The site on this bacterial asparagine-tRNA ligase posed a mixed chemical problem: a binder had to cover nonpolar helix faces, hydrogen-bond to a strand edge and accommodate the charged groups around them. All structures and outcomes here were a model's predictions, and none was measured in a laboratory.

Target sequence: MSVVPVADVLQGRVAVDQEVTVRGWVRTRRDSKAGISFLAVYDGSCFDPVQAVINNSLPNYNDDVLRLTTGCSVIVTGVVVASPGQGQSFEIQASAIEVTGWVEDPDTYPMAAKRHSIEYLREVAHLRPRTNLIGAVARVRHTLAQALHRFFDEQGYFWVSTPLITASDTEGAGEMFRVSTLDMENLPRTPEGKVDYDKDFFGKEAFLTVSGQLNGETYACALSKIYTFGPTFRAENSNTSRHLAEFWMLEPEVAFADLDDVAGLAEAMLKYVFKAVLEETS

Starting sequence of the 93-residue minibinder: MSWLSPFLRSARDLIDESGGRDDDDNYRLRFFLSFGIDPDGNFFIFIKLQIDVYDKDGNLIGSVWLLLDIEVDDDDFDSILEFFKDNYDDLDS

A model of the two together, with the target as the first chain:
């Protein structure tokens, strides 16, 4: 068993069927419903990460593998095989994986060395205002938002404004923030002892939206290209999650798009908005 | 496009391995943007790109995602521009 650079695996300098160990950082993870995870591991020895194929039979699959996010450091041991996928030369069939560094909150993972809770960051932001930093952030945020709208408008997308307060259970709805005008100290109740939402402002349960997906899909059936862009909200158990409760989320929906179309859109969008920041933020 | 290509390749491989290669597959691209300041006062730009893949019956086949985050040095606008320049150059190569 030998520790080798990712480059040695990808460039065929390791024999097929040889067991190796690679050390690096997680670039991406994808999971299939077939119980297999694919981990892209990068170590800086070349541009490309190597794919590690991880079966759910690994003893730490649920406790470790399914928790891996971009930036986690890992040690992967496994057998080098020719990749059955397209666009890859070799991959590692993992027999073991050890996590040597966790990202505490995957939604806020920085590329830098520091990892801290989002809730702590919010609590101290008002204590450390820096006029130049605040101005820089505001200028970048302004430019990114305008560039995103400009990009999609120029590509023929229709911007759909959707309600922030919804009664809908939407796809991806984890814990949601409830919206209510009821008196929390004196809640009206049904005969069964449950909260009587008939007495609430909307006459039913209402929440802050977690995505524009439900309303966007409706408009996509009537319009070929649409996107939503605005704040979305997620509530999670605060003791175990260190994430922002509010995001700007942009979600384009295009009728009849395949993966190549989606990939091309993502690439063009990122290039356009990064260029806009470089040229328009001063 | 050095760092985006492995992400897109992973999405393609997920579809291939799940057997979802026909015209009925559905894809969702989600782009998340947020800004934060760590306890030491360093600014973060948080960008998450996610592709969710659904079969013809609307079942989630799988997801791939990529986080692109930056810590920005205090009072250093040039560090912010350098981050975007480096990532733009990587995309354009």
């Amino acid at each position: 068993m030998s520790v080798v650079p990712v480059a040695d695996v990808l460039q065929g300098r390791v024999a097929v069927d040889q067991e190796v160990t690679v050390r690096g950082w997680v670039r991406t993870r994808r999971d299939s419903k077939a119980g297999i995870s694919f981990l892209a591991v990068y170590d800086g020895s070349c541009f490309d990460p190597v794919q590690a194929v991880i079966n759910n039979s690994l003893p730490n699959y649920n406790d470790d593998v399914l928790r891996l996010t971009t930036g986690c450091s890992v040690i992967v041991t496994g057998v080098v095989v020719a990749s059955p996928g397209q666009g890859q030369s070799f991959e590692i069939q993992a027999s073991a994986i050890e996590v040597t560094g966790w990202v505490e909150d995957p939604d806020t993972y920085p590329m830098a060395a520091k990892r801290h809770s989002i809730e702590y960051l919010r609590e101290v932001a008002h204590l450390r205002p820096r006029t130049n930093l605040i101005g820089a952030v505001a200028r970048v945020r302004h430019t990114l938002a305008q560039a995103l709208h400009r990009f999609f408008d120029e590509q023929g997308y229709f911007w759909v404004s959707t309600p922030l307060i919804t009664a809908s259970d939407t796809e991806g709805a984890g814990e949601m923030f409830r919206v209510s005008t009821l008196d929390m100290e004196n809640l009206p109740r049904t005969p069964e002892g449950k909260v009587d939402y008939d007495k609430d402002f909307f006459g039913k349960e209402a929440f802050l939206t977690v995505s524009g997906q439900l309303n966007g899909e409706t408009y996509a059936c009537a319009l070929s290209k649409i996107y939503t862009f605005g704040p979305t909200f997620r509530a999670e158990n605060s003791n175990t999650s260190r994430h922002l409760a509010e995001f700007w989320m942009l979600e384009p929906e295009v009728a009849f798009a395949d993966l190549d179309d989606v990939a091309g859109l993502a690439e063009a969008m990122l290039k356009y908005v990064f260029k806009a920041v470089l040229e328009e933020t001063s | 496009m050095s760092w985006l290509s492995p992400f897109l390749r992973s999405a393609r491989d997920l579809i291939d391995e799940s057997g979802g290669r026909d015209d009925d597959d559905n894809y969702r691209l989600r782009f998340f943007l947020s800004f934060g300041i760590d306890p030491d006062g360093n600014f973060f730009i948080f960008i998450k790109l996610q592709i969710d893949v659904y079969d013809k019956d609307g079942n989630l086949i799988g997801s791939v995602w990529l986080l692109l985050d930056i810590e920005v040095d205090d009072d250093d606008f040039d560090s912010i521009l350098e981050f975007f320049k480096d990532n733009y150059d990587d995309l354009d190569s």

Each variant was compared with the parent, the best design up to that point. Substitutions always refer to the binder.

## Variant 1: F31L/F35V

In the binder's first strand, F31 lay against target L148, L250, M269 and L270, and F35 against target R141 and L144. The variant ranked better and became the parent.

L31 gave up target L270 but kept its backbone pairing with L250. V35 met target V140 and R141, adding a backbone hydrogen bond to the latter, and binder I37 reached target V137. Smaller nonpolar side chains may have let the strand settle more snugly, though neither substitution was tested alone.

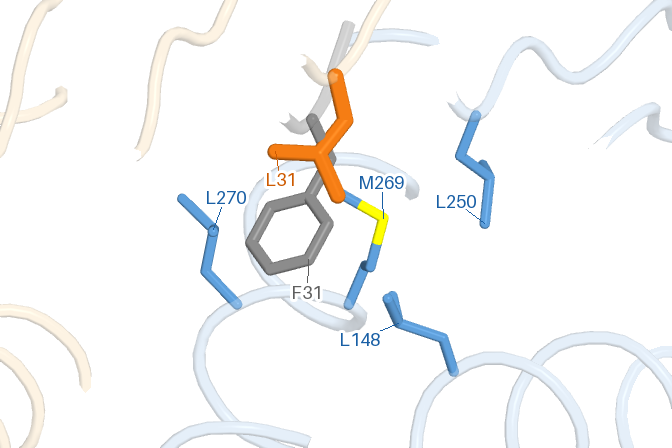
F31L beside target L148, L250, M269 and L270, with the old side chain gray, the new one orange and target residues blue. Each close-up shows one of several predicted models, with close polar atoms joined by dashes; the text counts only contacts that most of the models share.

## Variant 2: R30H/Y88E

Binder R30, in the first strand, hydrogen-bonded to target Q213 and formed a salt bridge with E251. Y88, in the second helix, covered target K271, F274, K275 and L278. Together, the substitutions were predicted to diminish binding.

H30 hydrogen-bonded to target E251 but lost Q213, while E88 retained only target L278. Replacing a broad aromatic ring with a carboxylate probably left that helix face poorly covered, although the two effects could not be separated.

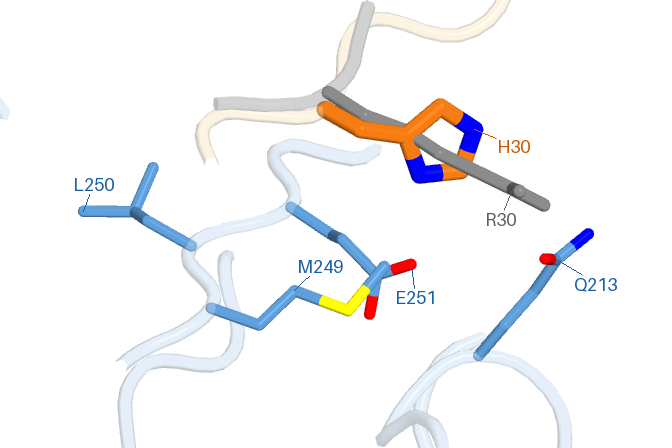
R30H with target Q213, M249, L250 and E251.

## Variant 3: Y27F/D78T

First-strand Y27 hydrogen-bonded to the target backbone from A257 to L259, and second-helix D78 paired with target R128. The ranking stayed about level, so the parent was kept.

F27 still touched target D258, L259 and V262, whereas T78 had no stable partner. The lost polar bonds apparently mattered little, perhaps because water could replace them.

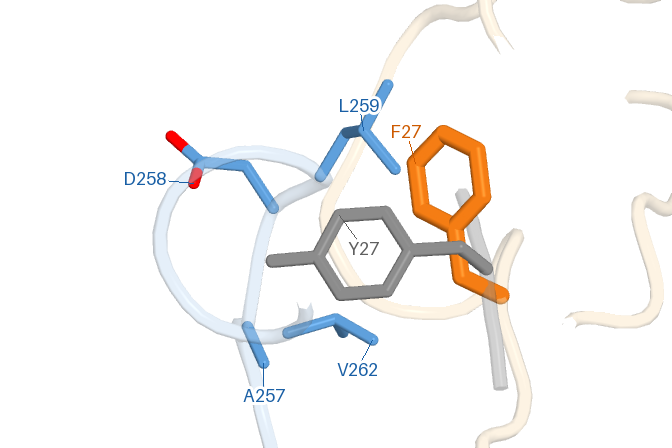
Y27F with target A257, D258, L259 and V262.

## Variant 4: R21A/K48D

Neither R21, in a binder loop, nor K48, in the second strand, had a lasting target contact. By the model, this variant was about as likely to bind as the parent.

The replacements also lacked partners. The binder moved and gained salt bridges elsewhere, without evident benefit.

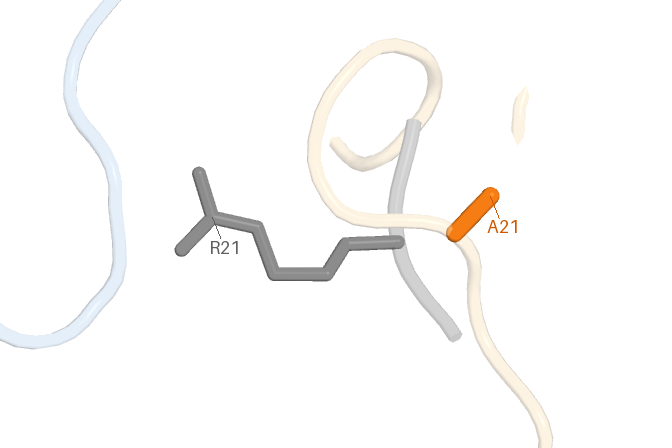
R21A, with the old binder laid onto the new pose and no target residue near enough to draw.

## Variant 5: R12K/F84H

R12, in the first helix, rested on target L259 and formed a salt bridge with D260. F84, in the second, nestled among target V140, F274, V277 and L278. This pair ranked lower.

K12 only grazed its former partners, and H84 held only target L278. Binder N87 and Y88 also lost target F274. A smaller, polar ring likely suited this greasy patch poorly, but the missing salt bridge may have contributed too.

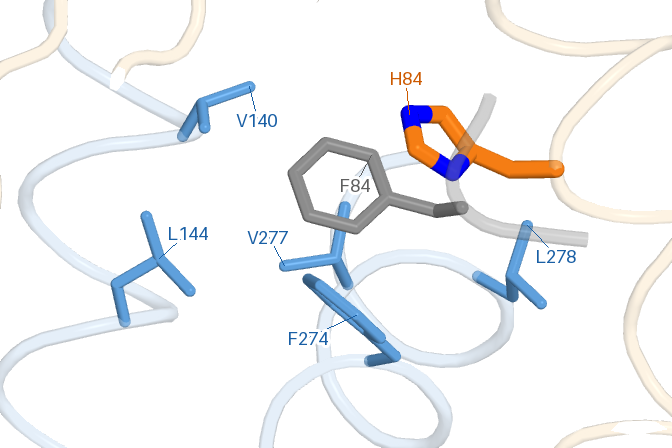
F84H with target V140, L144, F274, V277 and L278.

## Variant 6: D38N/L81K

First-strand D38 brushed target R242, and second-helix L81 lightly touched target V277 and L278. The model judged the variant more likely to bind, and it became the parent.

N38 had no persistent contact and K81 merely skimmed target L278, so their own contacts did not explain the gain. The binder repositioned, bringing its F43 onto target A136 and V140, which may have helped.

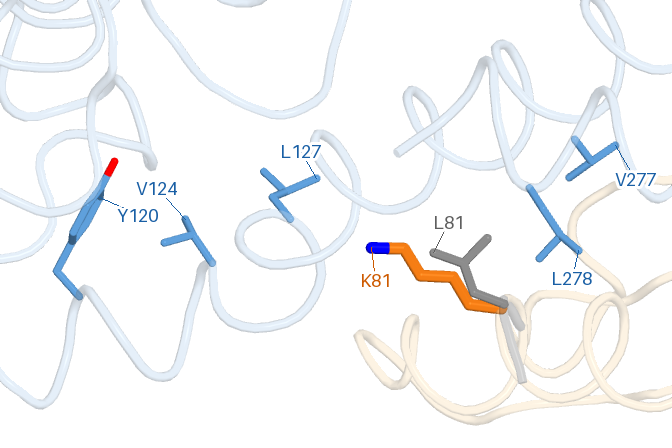
L81K with target Y120, V124, L127, V277 and L278.

## Variant 7: D13G/R21Y

First-helix D13 and loop residue R21 both lacked regular target partners. Predicted binding was essentially unchanged.

G13 and Y21 formed no lasting contacts either, consistent with positions outside the interface.

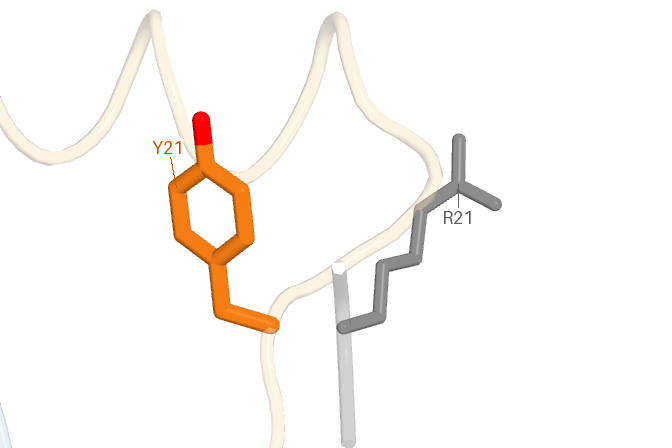
R21Y, with no target residue near enough to draw.

## Variant 8: L29Y/F32L

In the first strand, L29 fitted among target P252, V262, L265 and A266, while F32 lay on target R234 and M249. The variant ranked worse than the parent.

Y29 exchanged target L265 for M269, L32 kept only target M249, and binder I51 lost target V262. Tyrosine may have been too bulky and polar for the leucine's pocket, though F32L could share responsibility.

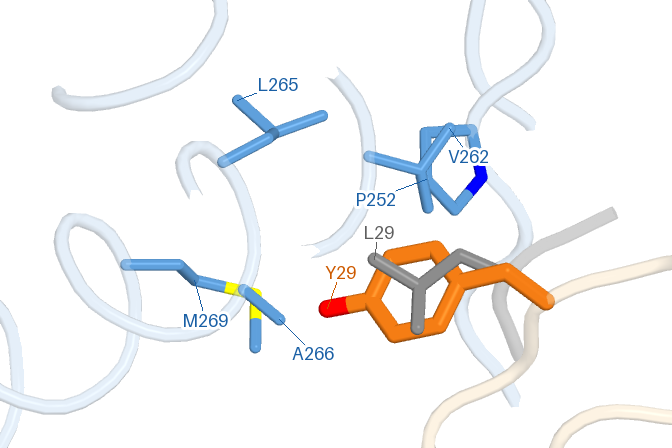
L29Y with target P252, V262, L265, A266 and M269.

## Variant 9: S2T/F32E

S2, in the first helix, had no consistent partner, and F32 rested against target R234 and M249. The result ranked roughly even with the parent.

T2 remained free. E32 formed a salt bridge with target R234 and touched F247 and M249, but binder R28 and R30 lost salt bridges to target glutamates, possibly offsetting the gain.

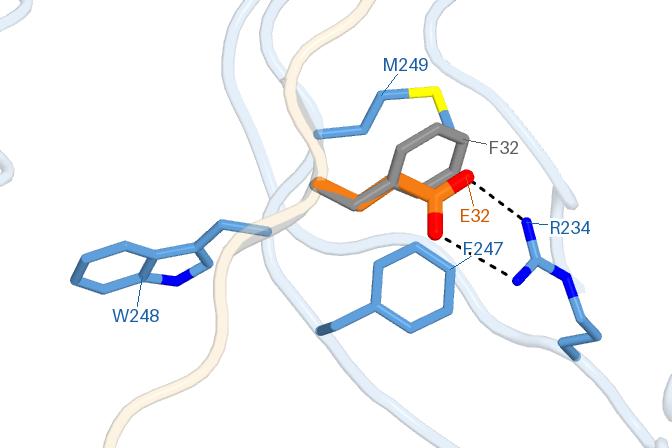
F32E with target R234, F247, W248 and M249.

## Variant 10: I37V/F46Y

First-strand I37 touched target L133, I134 and V137, and second-strand F46 met target F247. The variant ranked neither higher nor lower to any clear degree.

The shorter V37 reached only target L133, while Y46 added target L244. A loss and a gain may have balanced, or both may have been minor.

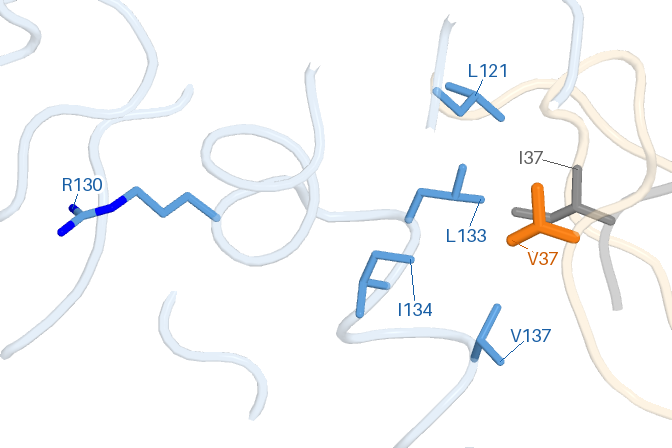
I37V with target L121, R130, L133, I134 and V137.

## Variant 11: F32E/F46Y

These substitutions were next combined, replacing the rings that lay against target R234 and M249 (F32) and F247 (F46). Predicted binding hardly moved.

E32 again paired with target R234, and binder R30 again lost its salt bridge to target E251. Y46 left target F247 for L244. This region seemed to accept several arrangements about equally.

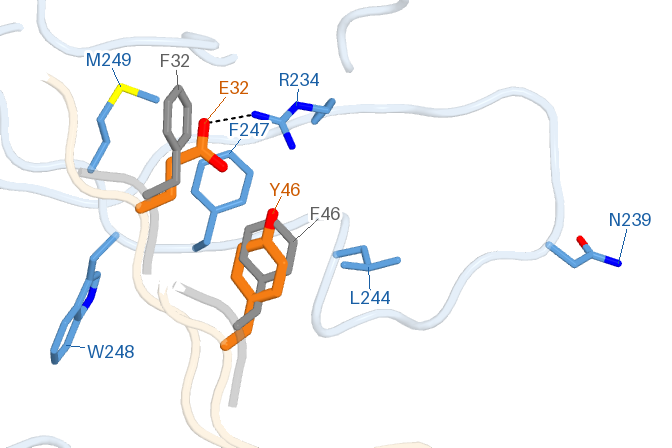
F32E/F46Y with target R234, N239, L244, F247, W248 and M249.

## Variant 12: S2T/N87H

Binder S2 had no steady partner, while N87, in the second helix, leaned on target F274. Their replacement left the ranking much as it was.

T2 grazed target E267, and H87 preserved the contact with target F274, suggesting that either polar side chain could serve there.

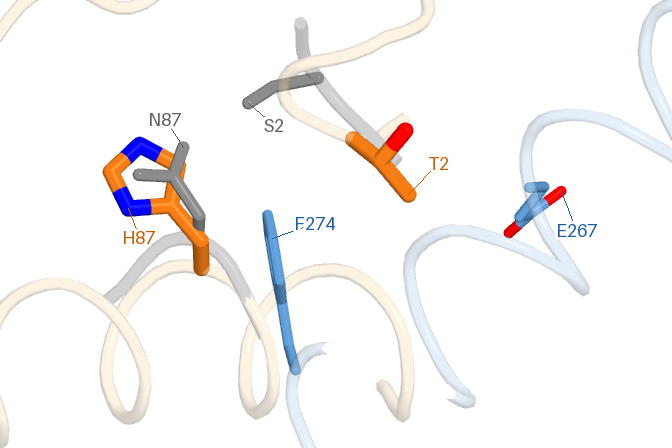
S2T/N87H with target E267 and F274.

## Variant 13: R30F/Y54V

Binder R30 formed salt bridges with target E171 and E251 and a hydrogen bond with Q213, which second-strand Y54 also brushed. By the model, binding was about as likely as before.

F30 lost those polar bonds but still lay against target M249 and E251, and V54 had no lasting contact. Arginine thus appeared dispensable, which pointed toward Y88E as the likelier problem in variant 2, without proving it.

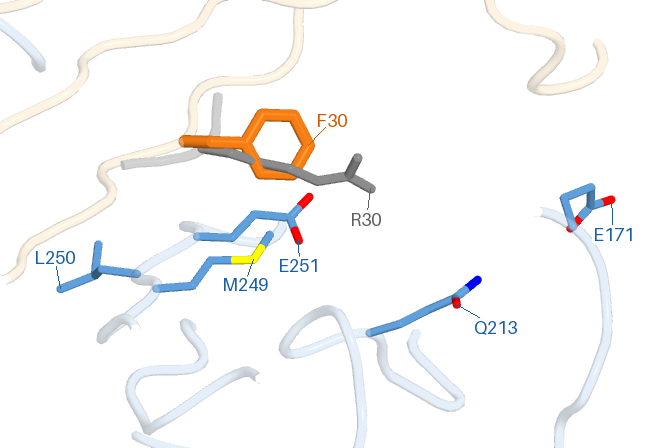
R30F with target E171, Q213, M249, L250 and E251.

## Variant 14: L8W/E71R

First-helix L8 touched target A263, and third-strand E71 formed a salt bridge with target R242. This variant ranked on a par with the parent.

W8 spread across target L259, A263 and A266 and hydrogen-bonded to E267. R71 lost the salt bridge, and binder W3 and A11 lost their contacts, perhaps cancelling any benefit from the larger ring.

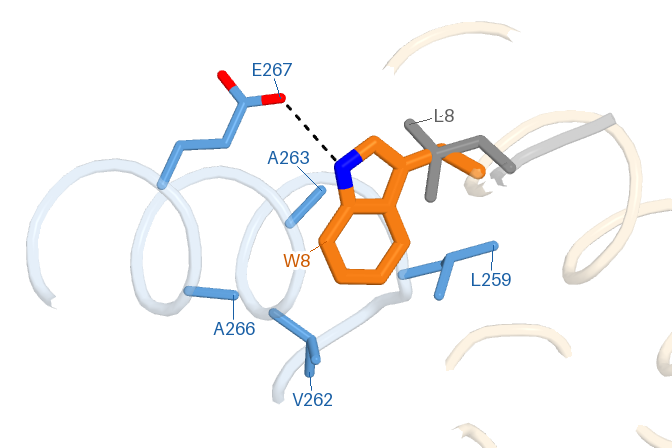
L8W with target L259, V262, A263, A266 and E267.

## What the predictions favored

Variant 6 was the best overall, carrying F31L/F35V/D38N/L81K. It ranked better than the start, with a confidently predicted interface.

Final sequence: MSWLSPFLRSARDLIDESGGRDDDDNYRLRLFLSVGINPDGNFFIFIKLQIDVYDKDGNLIGSVWLLLDIEVDDDDFDSIKEFFKDNYDDLDS

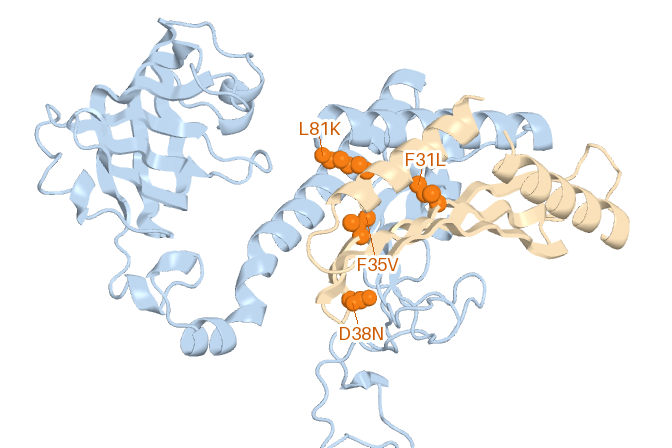
The final complex, with the target pale blue, the binder pale orange and side chains differing from the start as orange spheres.

The predictions favored a binder strand pairing its backbone with target L250 and W248 through L31 and L33, with moderately sized nonpolar side chains at binder positions 29, 31 and 35. Binder F43 covered the target helix from L133 to V140, while aromatic F84 and Y88 covered the patch around target F274 and L278. Binder R12 supplied a positive partner for target D260.

Binder positions 30 and 32 tolerated either aromatic or suitably charged side chains, and new salt bridges did not reliably improve the ranking. With the caveat that every substitution came in a pair, the predictions argued against bulk at binder position 29 and against trading the aromatic rings at 84 and 88 for polar or charged groups.